The starting design is a 116-residue nanobody that sits against a mostly helical patch of the archaeal sulfur reduction protein DsrE. Every structure and binding outcome described here is computed, and none is measured.

Target sequence: MKGKEEYIAVVAKDVESQFEALRVALGAVLEEHKSDLYILNHELDFDYMKKICDDCPEEFEDNLEFLTDMRGHLYSNVKENEKYNFTTLSMDEIMKKLKEYNVVIPY

Starting design: QVQLQESGGGLVQPGGSLRLSCAASGDIDSILLMGWYRQSPGKQRELVATIDSGDSTRHVYSVKGRFTISRENAKNAWYLQMNSLKPEDTGVYYCHALDSGFRHSWGQGTQVTVSS

Residues are numbered sequentially along each chain, without an antibody numbering scheme. The binder's L32 and L33 in CDR1, with H96 and L98 in CDR3, cover a hydrophobic surface formed by the target's L30, F66 and M70. Further along CDR3, F102 lies against target R23, L26 and L30, while H104 rests on target D62 and F66. Both hydrogen-bond to target N63, F102 through its backbone. Framework residues Y37 and L47 meet target D69. In CDR2, S56 hydrogen-bonds to target E32, and D52 lies near that same acid. This design is our current lead.

What does L98D+R103P do to binding?

Prediction: It impairs binding severely. The binder's L98 lies against target L30 and F66, while its R103 only brushes target E59. The candidate has no reliable pose, so its new contacts are unknown. A charge on a hydrophobic surface is probably costly, and proline may distort CDR3, but we cannot separate the two effects.

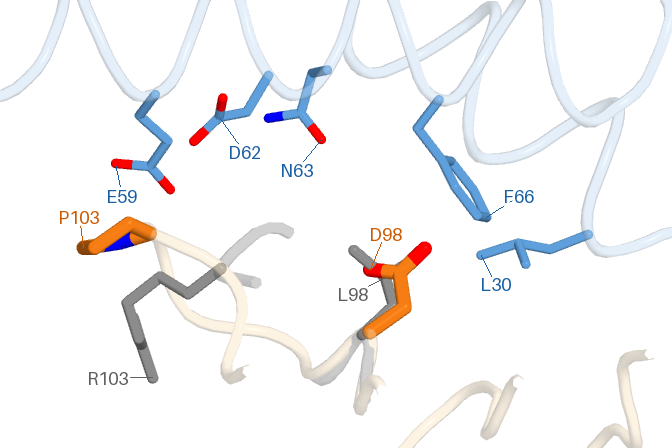
L98D+R103P laid onto the earlier design's pose, with old side chains in gray, new ones in orange, and target L30, E59, D62, N63 and F66 in blue. Dashes in these pictures mark polar contacts in a single prediction; the text follows the consensus of the predictions, so the two can differ.

Is the G101A candidate a poorer binder than the current lead?

Prediction: No, a roughly equivalent one. Neither glycine nor alanine makes steady contact with the target from this CDR3 position, so the added methyl group seems to be tolerated without contributing. The lead keeps G101.

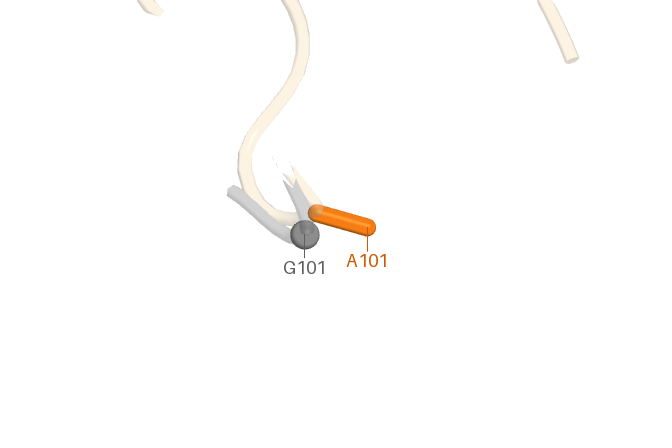
G101A, with no target residue near enough to draw.

Consider F102Y+R103F. Does it raise, lower or preserve binding?

Prediction: It roughly preserves it. Like phenylalanine, the binder's Y102 rests on target R23, L26 and L30 and makes the backbone hydrogen bond to N63. Its F103 grazes target E59, as arginine does. The interface is much the same, and neither change is kept.

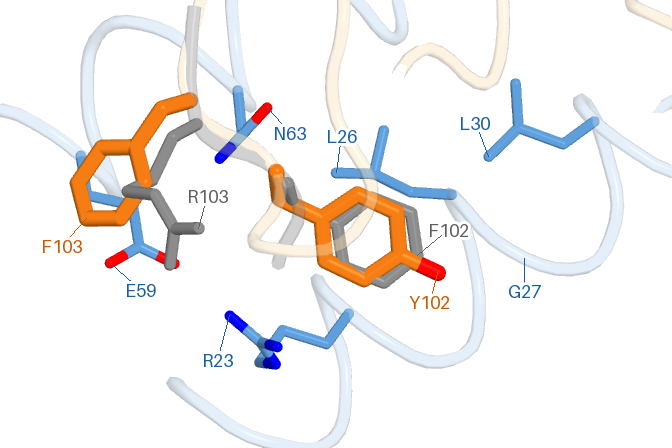
F102Y+R103F beside target R23, L26, L30, E59 and N63.

Is L98Y+F102V likely to gain or lose affinity?

Prediction: Likely to lose it. The binder's Y98 still covers target L30 and F66, but V102 holds only target R23, giving up L26, L30 and the hydrogen bond to N63. Short, branched valine may fill the site poorly, though the tyrosine hydroxyl could also share the blame. The lead stands.

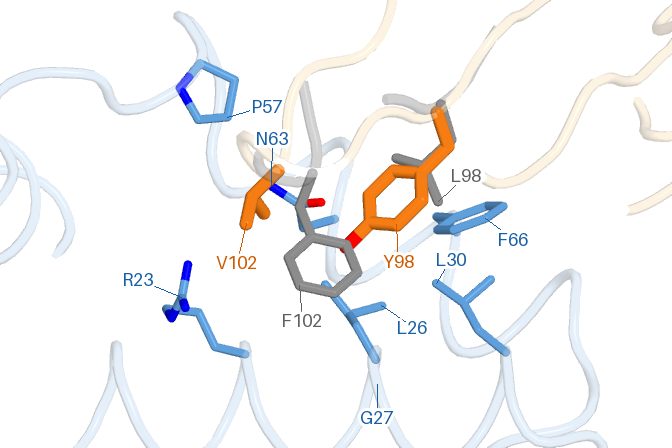
L98Y+F102V among target R23, L26, L30, N63 and F66.

Would H104F help or hurt the interaction?

Prediction: Hurt, and badly. Phenylalanine stays against target D62 and F66 and touches N63, but cannot make histidine's hydrogen bond to it. Elsewhere, binder L33 loses target M70, while binder R45 and R103 gain salt bridges to target E65 and D55, respectively. These gains do not rescue the candidate, which suggests that histidine's polar ring matters here. H104 stays.

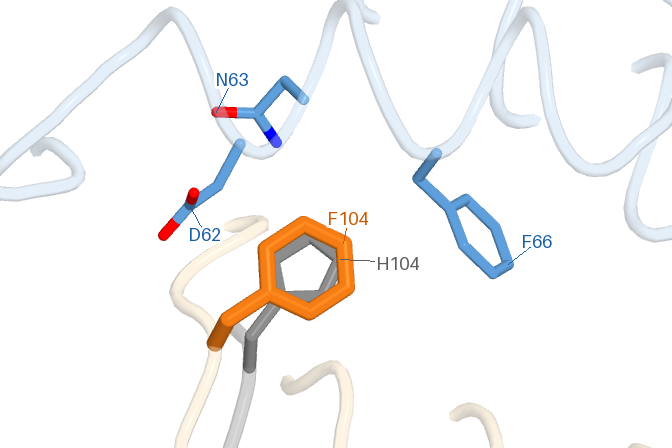
H104F with target D62, N63 and F66.

How does S56P+L98K affect binding?

Prediction: It greatly impairs it. No dependable pose emerges, and the candidate is dropped. Proline lacks the hydroxyl that serine can offer target E32, and lysine brings a charge to where leucine meets target L30 and F66. Either change could be responsible.

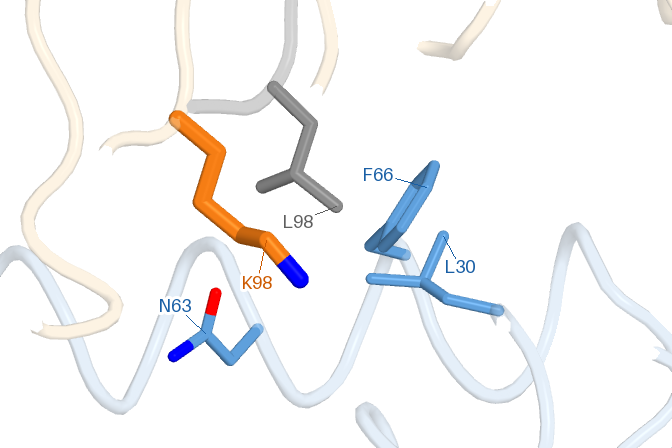
L98K next to target L30, N63 and F66.

Does R103T make a poorer binder than the current lead?

Prediction: Yes, a poorer one. Arginine and threonine both make only glancing contact with target E59, so the contacts do not explain the loss. The lead keeps R103.

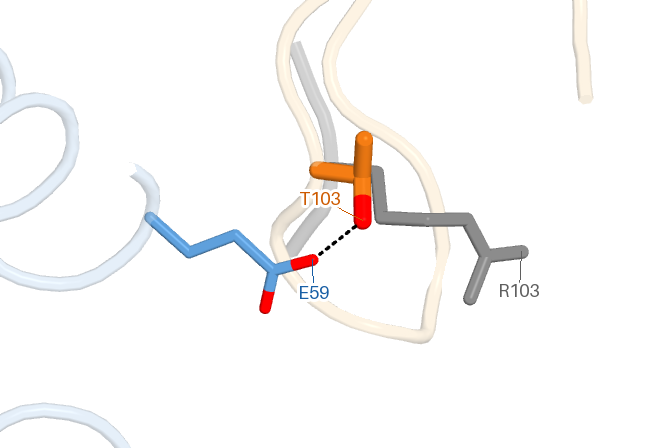
R103T near target E59.

Take R58G+F102Q. Does binding rise, fall or hold?

Prediction: It falls sharply. In the lead, R58 of CDR2 only skims target V29, E32 and M70, whereas F102 sits against target R23, L26 and L30. The candidate cannot be placed with confidence and is set aside. Polar glutamine probably suits those leucines poorly, and glycine may loosen CDR2.

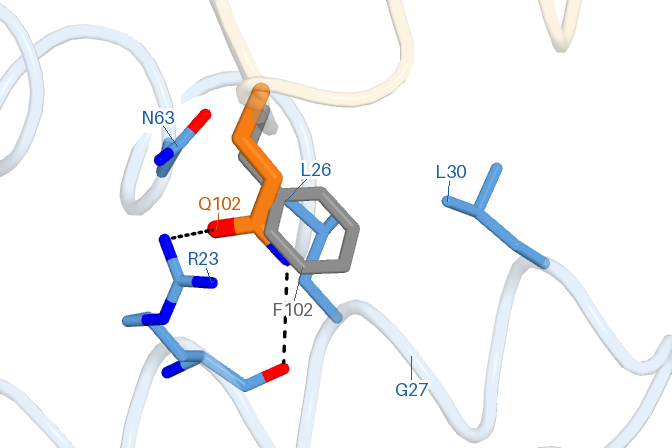
F102Q beside target R23, L26, G27, L30 and N63.

Should we expect R103E to gain or lose affinity?

Prediction: To lose a great deal. The lead's R103 has just a faint contact with target E59, yet with glutamate there is no reliable pose. Repulsion from the target's acidic E59 and D62 is plausible. Charge is probably only part of the story, since neutral threonine also loses ground while phenylalanine, alongside F102Y, is tolerated. R103 remains.

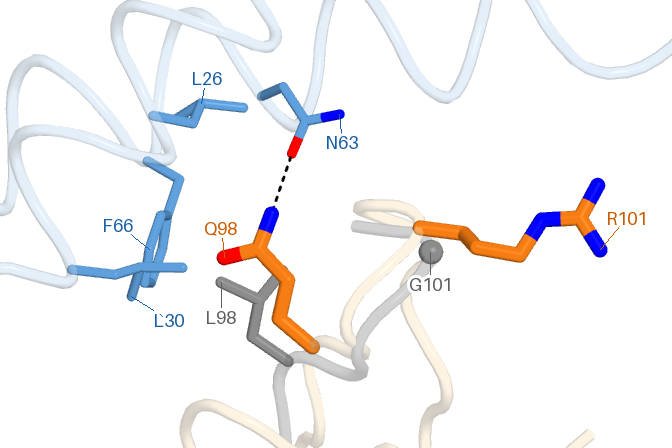
L98Q+G101R with target L26, L30, N63 and F66.

Would L98Q+G101R help or hurt?

Prediction: Hurt considerably. Glutamine replaces the leucine that covers target L30 and F66, and arginine enters a position with no steady contact. No trustworthy pose results, and the lead is unchanged. A polar group on the hydrophobic patch is a likely cause, although bulky arginine may also disturb the loop.

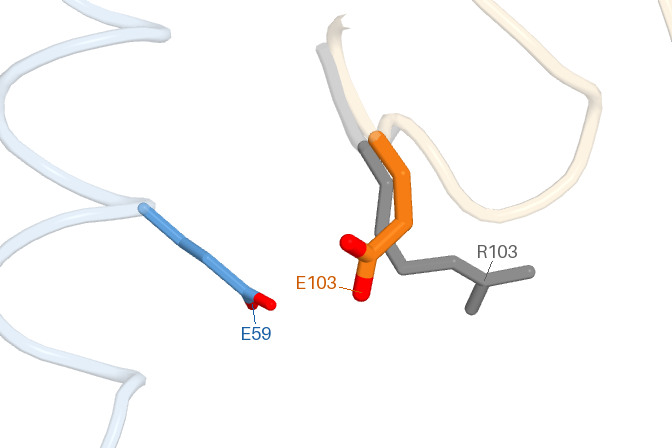
R103E near target E59.

What does L32I+F102L do to binding?

Prediction: It leaves binding about unchanged. The binder's I32 has a weaker hold on target L30 than leucine does. Its L102 loses target L26 and L30 but keeps R23 and the backbone hydrogen bond to N63. The earlier valine loses that bond, so the bond may matter more than an aromatic ring, though both candidates carry a second change. Neither change is adopted.

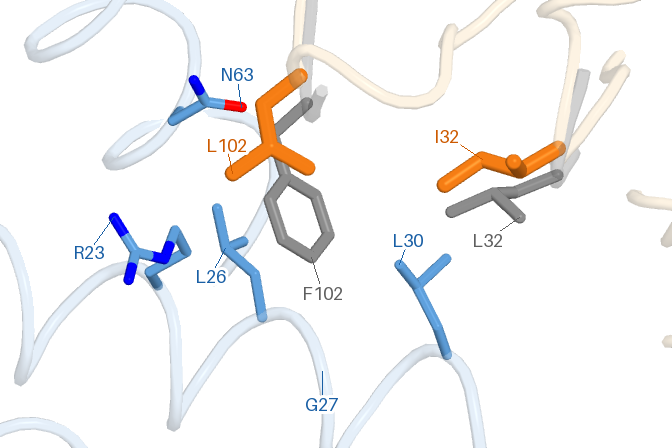
L32I+F102L among target R23, L26, G27, L30 and N63.

Is R58D+L98F a poorer binder than the current lead?

Prediction: No, it is a better one. Where arginine only skims the surface, the binder's D58 forms a salt bridge with target R71. Its F98 covers target L30 and F66, as leucine does, but with a larger, aromatic surface. Both are plausible gains, and we cannot divide the credit. This candidate becomes the current lead.

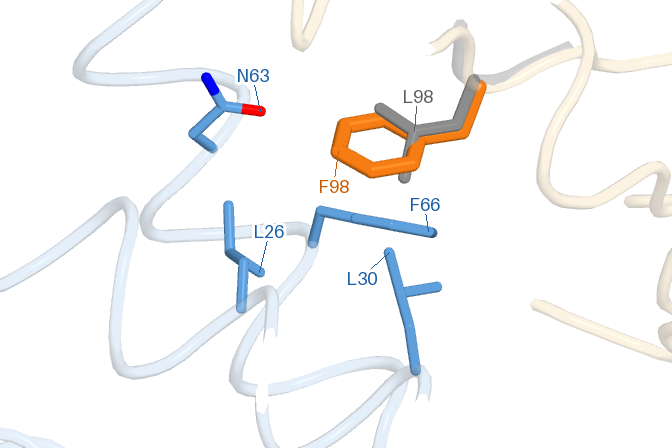
L98F with target L26, L30, N63 and F66.

Now consider F102P. Does it raise, lower or preserve binding?

Prediction: It lowers it drastically. In this lead, F102 rests on target R23 and L26 and bonds through its backbone to N63. With proline, no convincing pose is found. Proline has no backbone NH and restricts the loop's shape, so it may disrupt both the bond and the packing. F102 is retained.

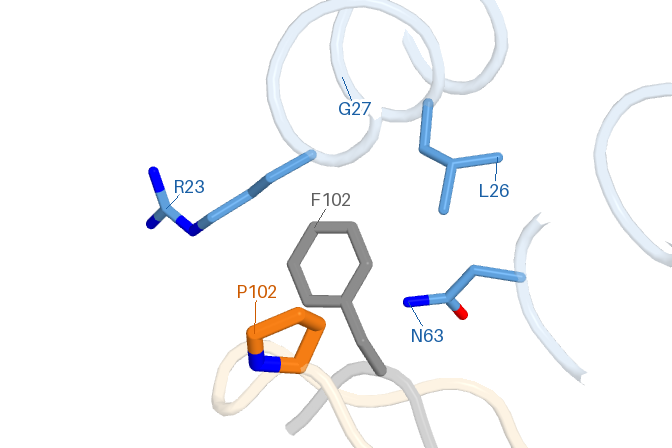
F102P beside target R23, L26, G27 and N63.

Is affinity likely to rise or fall with S56W+F98Q?

Prediction: Likely to fall a long way. Bulky tryptophan replaces the serine bonded to target E32, and a polar amide replaces the ring on target L30 and F66. The resulting pose is too uncertain to read, and either change could do the damage. The lead stands.

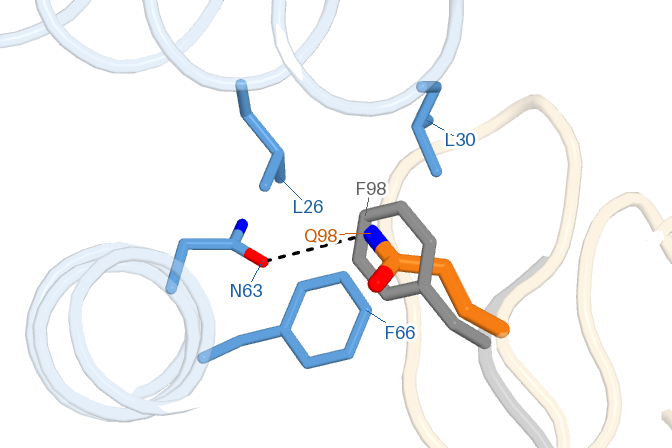
F98Q next to target L26, L30, N63 and F66.

Would D52Y help or hurt the interaction?

Prediction: Help. The binder's D52 holds a negative charge close to target E32. Tyrosine removes that charge and lies against target E32 and M70, although binder L33 loses its own contact with M70. Relief of repulsion and new packing probably outweigh that loss. D52Y joins R58D and L98F in the current lead.

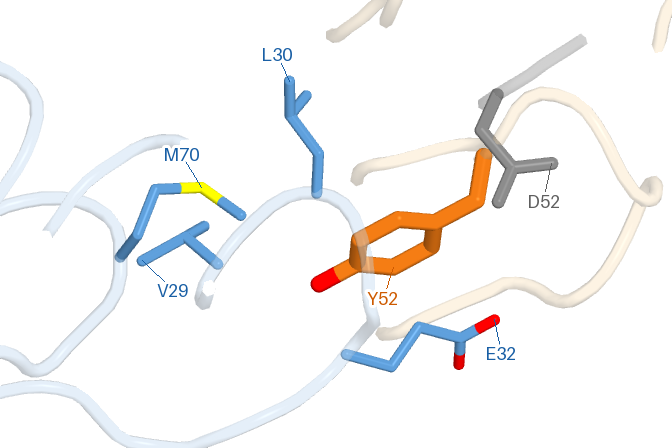
D52Y among target V29, L30, E32 and M70.

What effect does H96Y have on binding?

Prediction: It impairs it severely. Both rings rest on target F66. Elsewhere, binder H104 gains contact with target D62, while F98 loses the contact with target L26 that it has in the current lead. The larger tyrosine may displace its neighbours, but these small shifts hardly explain so large a loss. H96 stays.

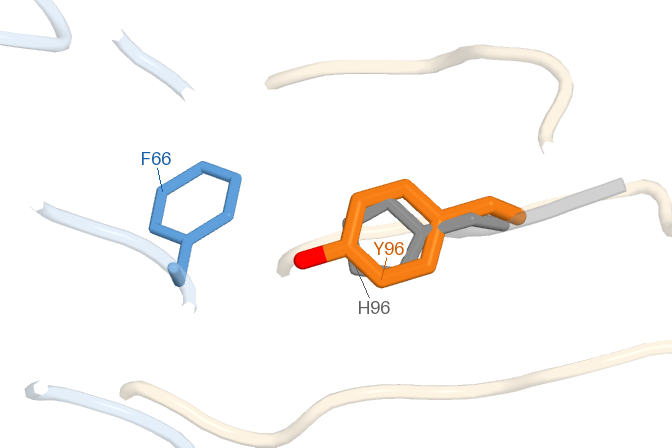
H96Y against target F66.

Is the F98Y candidate a poorer binder than the current lead?

Prediction: Yes, a poorer one. Tyrosine keeps target L30 and F66 but no longer reaches L26. The only addition is a hydroxyl, which suggests that this hydrophobic site disfavors even modest polarity. That reading fits the losses in every candidate with a polar or charged residue here. F98 is kept.

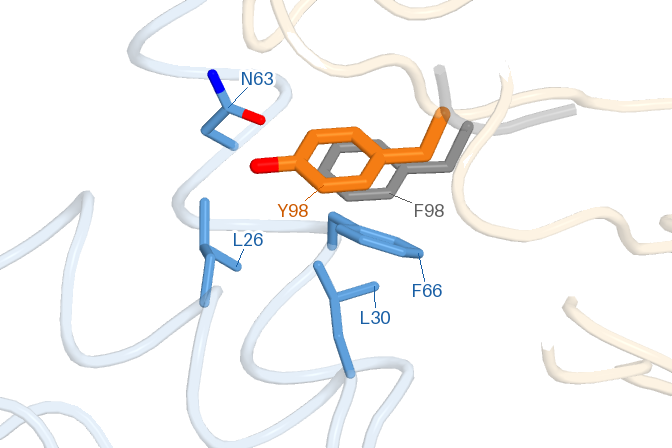
F98Y with target L26, L30, N63 and F66.

The best design overall carries D52Y+R58D+L98F. It is predicted to bind far better than the starting design, with a confidently modelled interface.

Final design: QVQLQESGGGLVQPGGSLRLSCAASGDIDSILLMGWYRQSPGKQRELVATIYSGDSTDHVYSVKGRFTISRENAKNAWYLQMNSLKPEDTGVYYCHAFDSGFRHSWGQGTQVTVSS

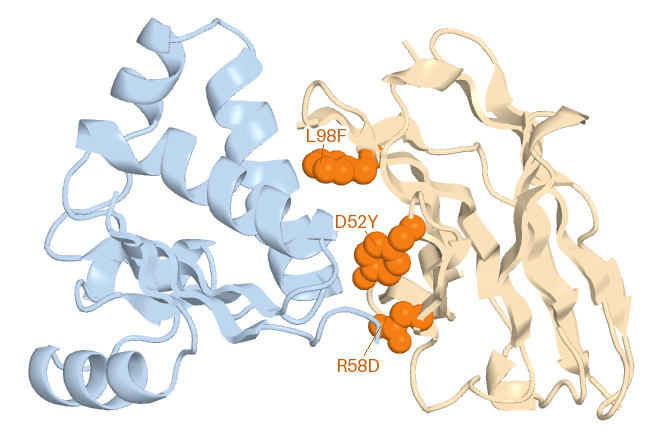
The whole final complex, with the target in pale blue, the binder in pale orange and the side chains of D52Y+R58D+L98F as orange spheres.

So what does this target want from a binder? The predictions favor a nonpolar cover over its L26, L30 and F66, supplied by the binder's F98 together with L32 and L33. They favor histidine at binder positions 96 and 104, both against target F66, with the latter bonded to N63. Binder position 102 appears to need a sizeable, largely hydrophobic side chain that rests on target R23 and preserves the backbone bond to N63.

Around that core, the favored design sets Y52 against target E32 and M70, bonds S56 to target E32, and pairs acidic D58 with target R71. Its Y37 and L47 meet target D69, though neither is varied. The predictions argue against polar or charged side chains at binder position 98, proline at 102, glutamate or threonine at 103, tyrosine at 96, phenylalanine at 104, and an acid at 52 facing the target's E32.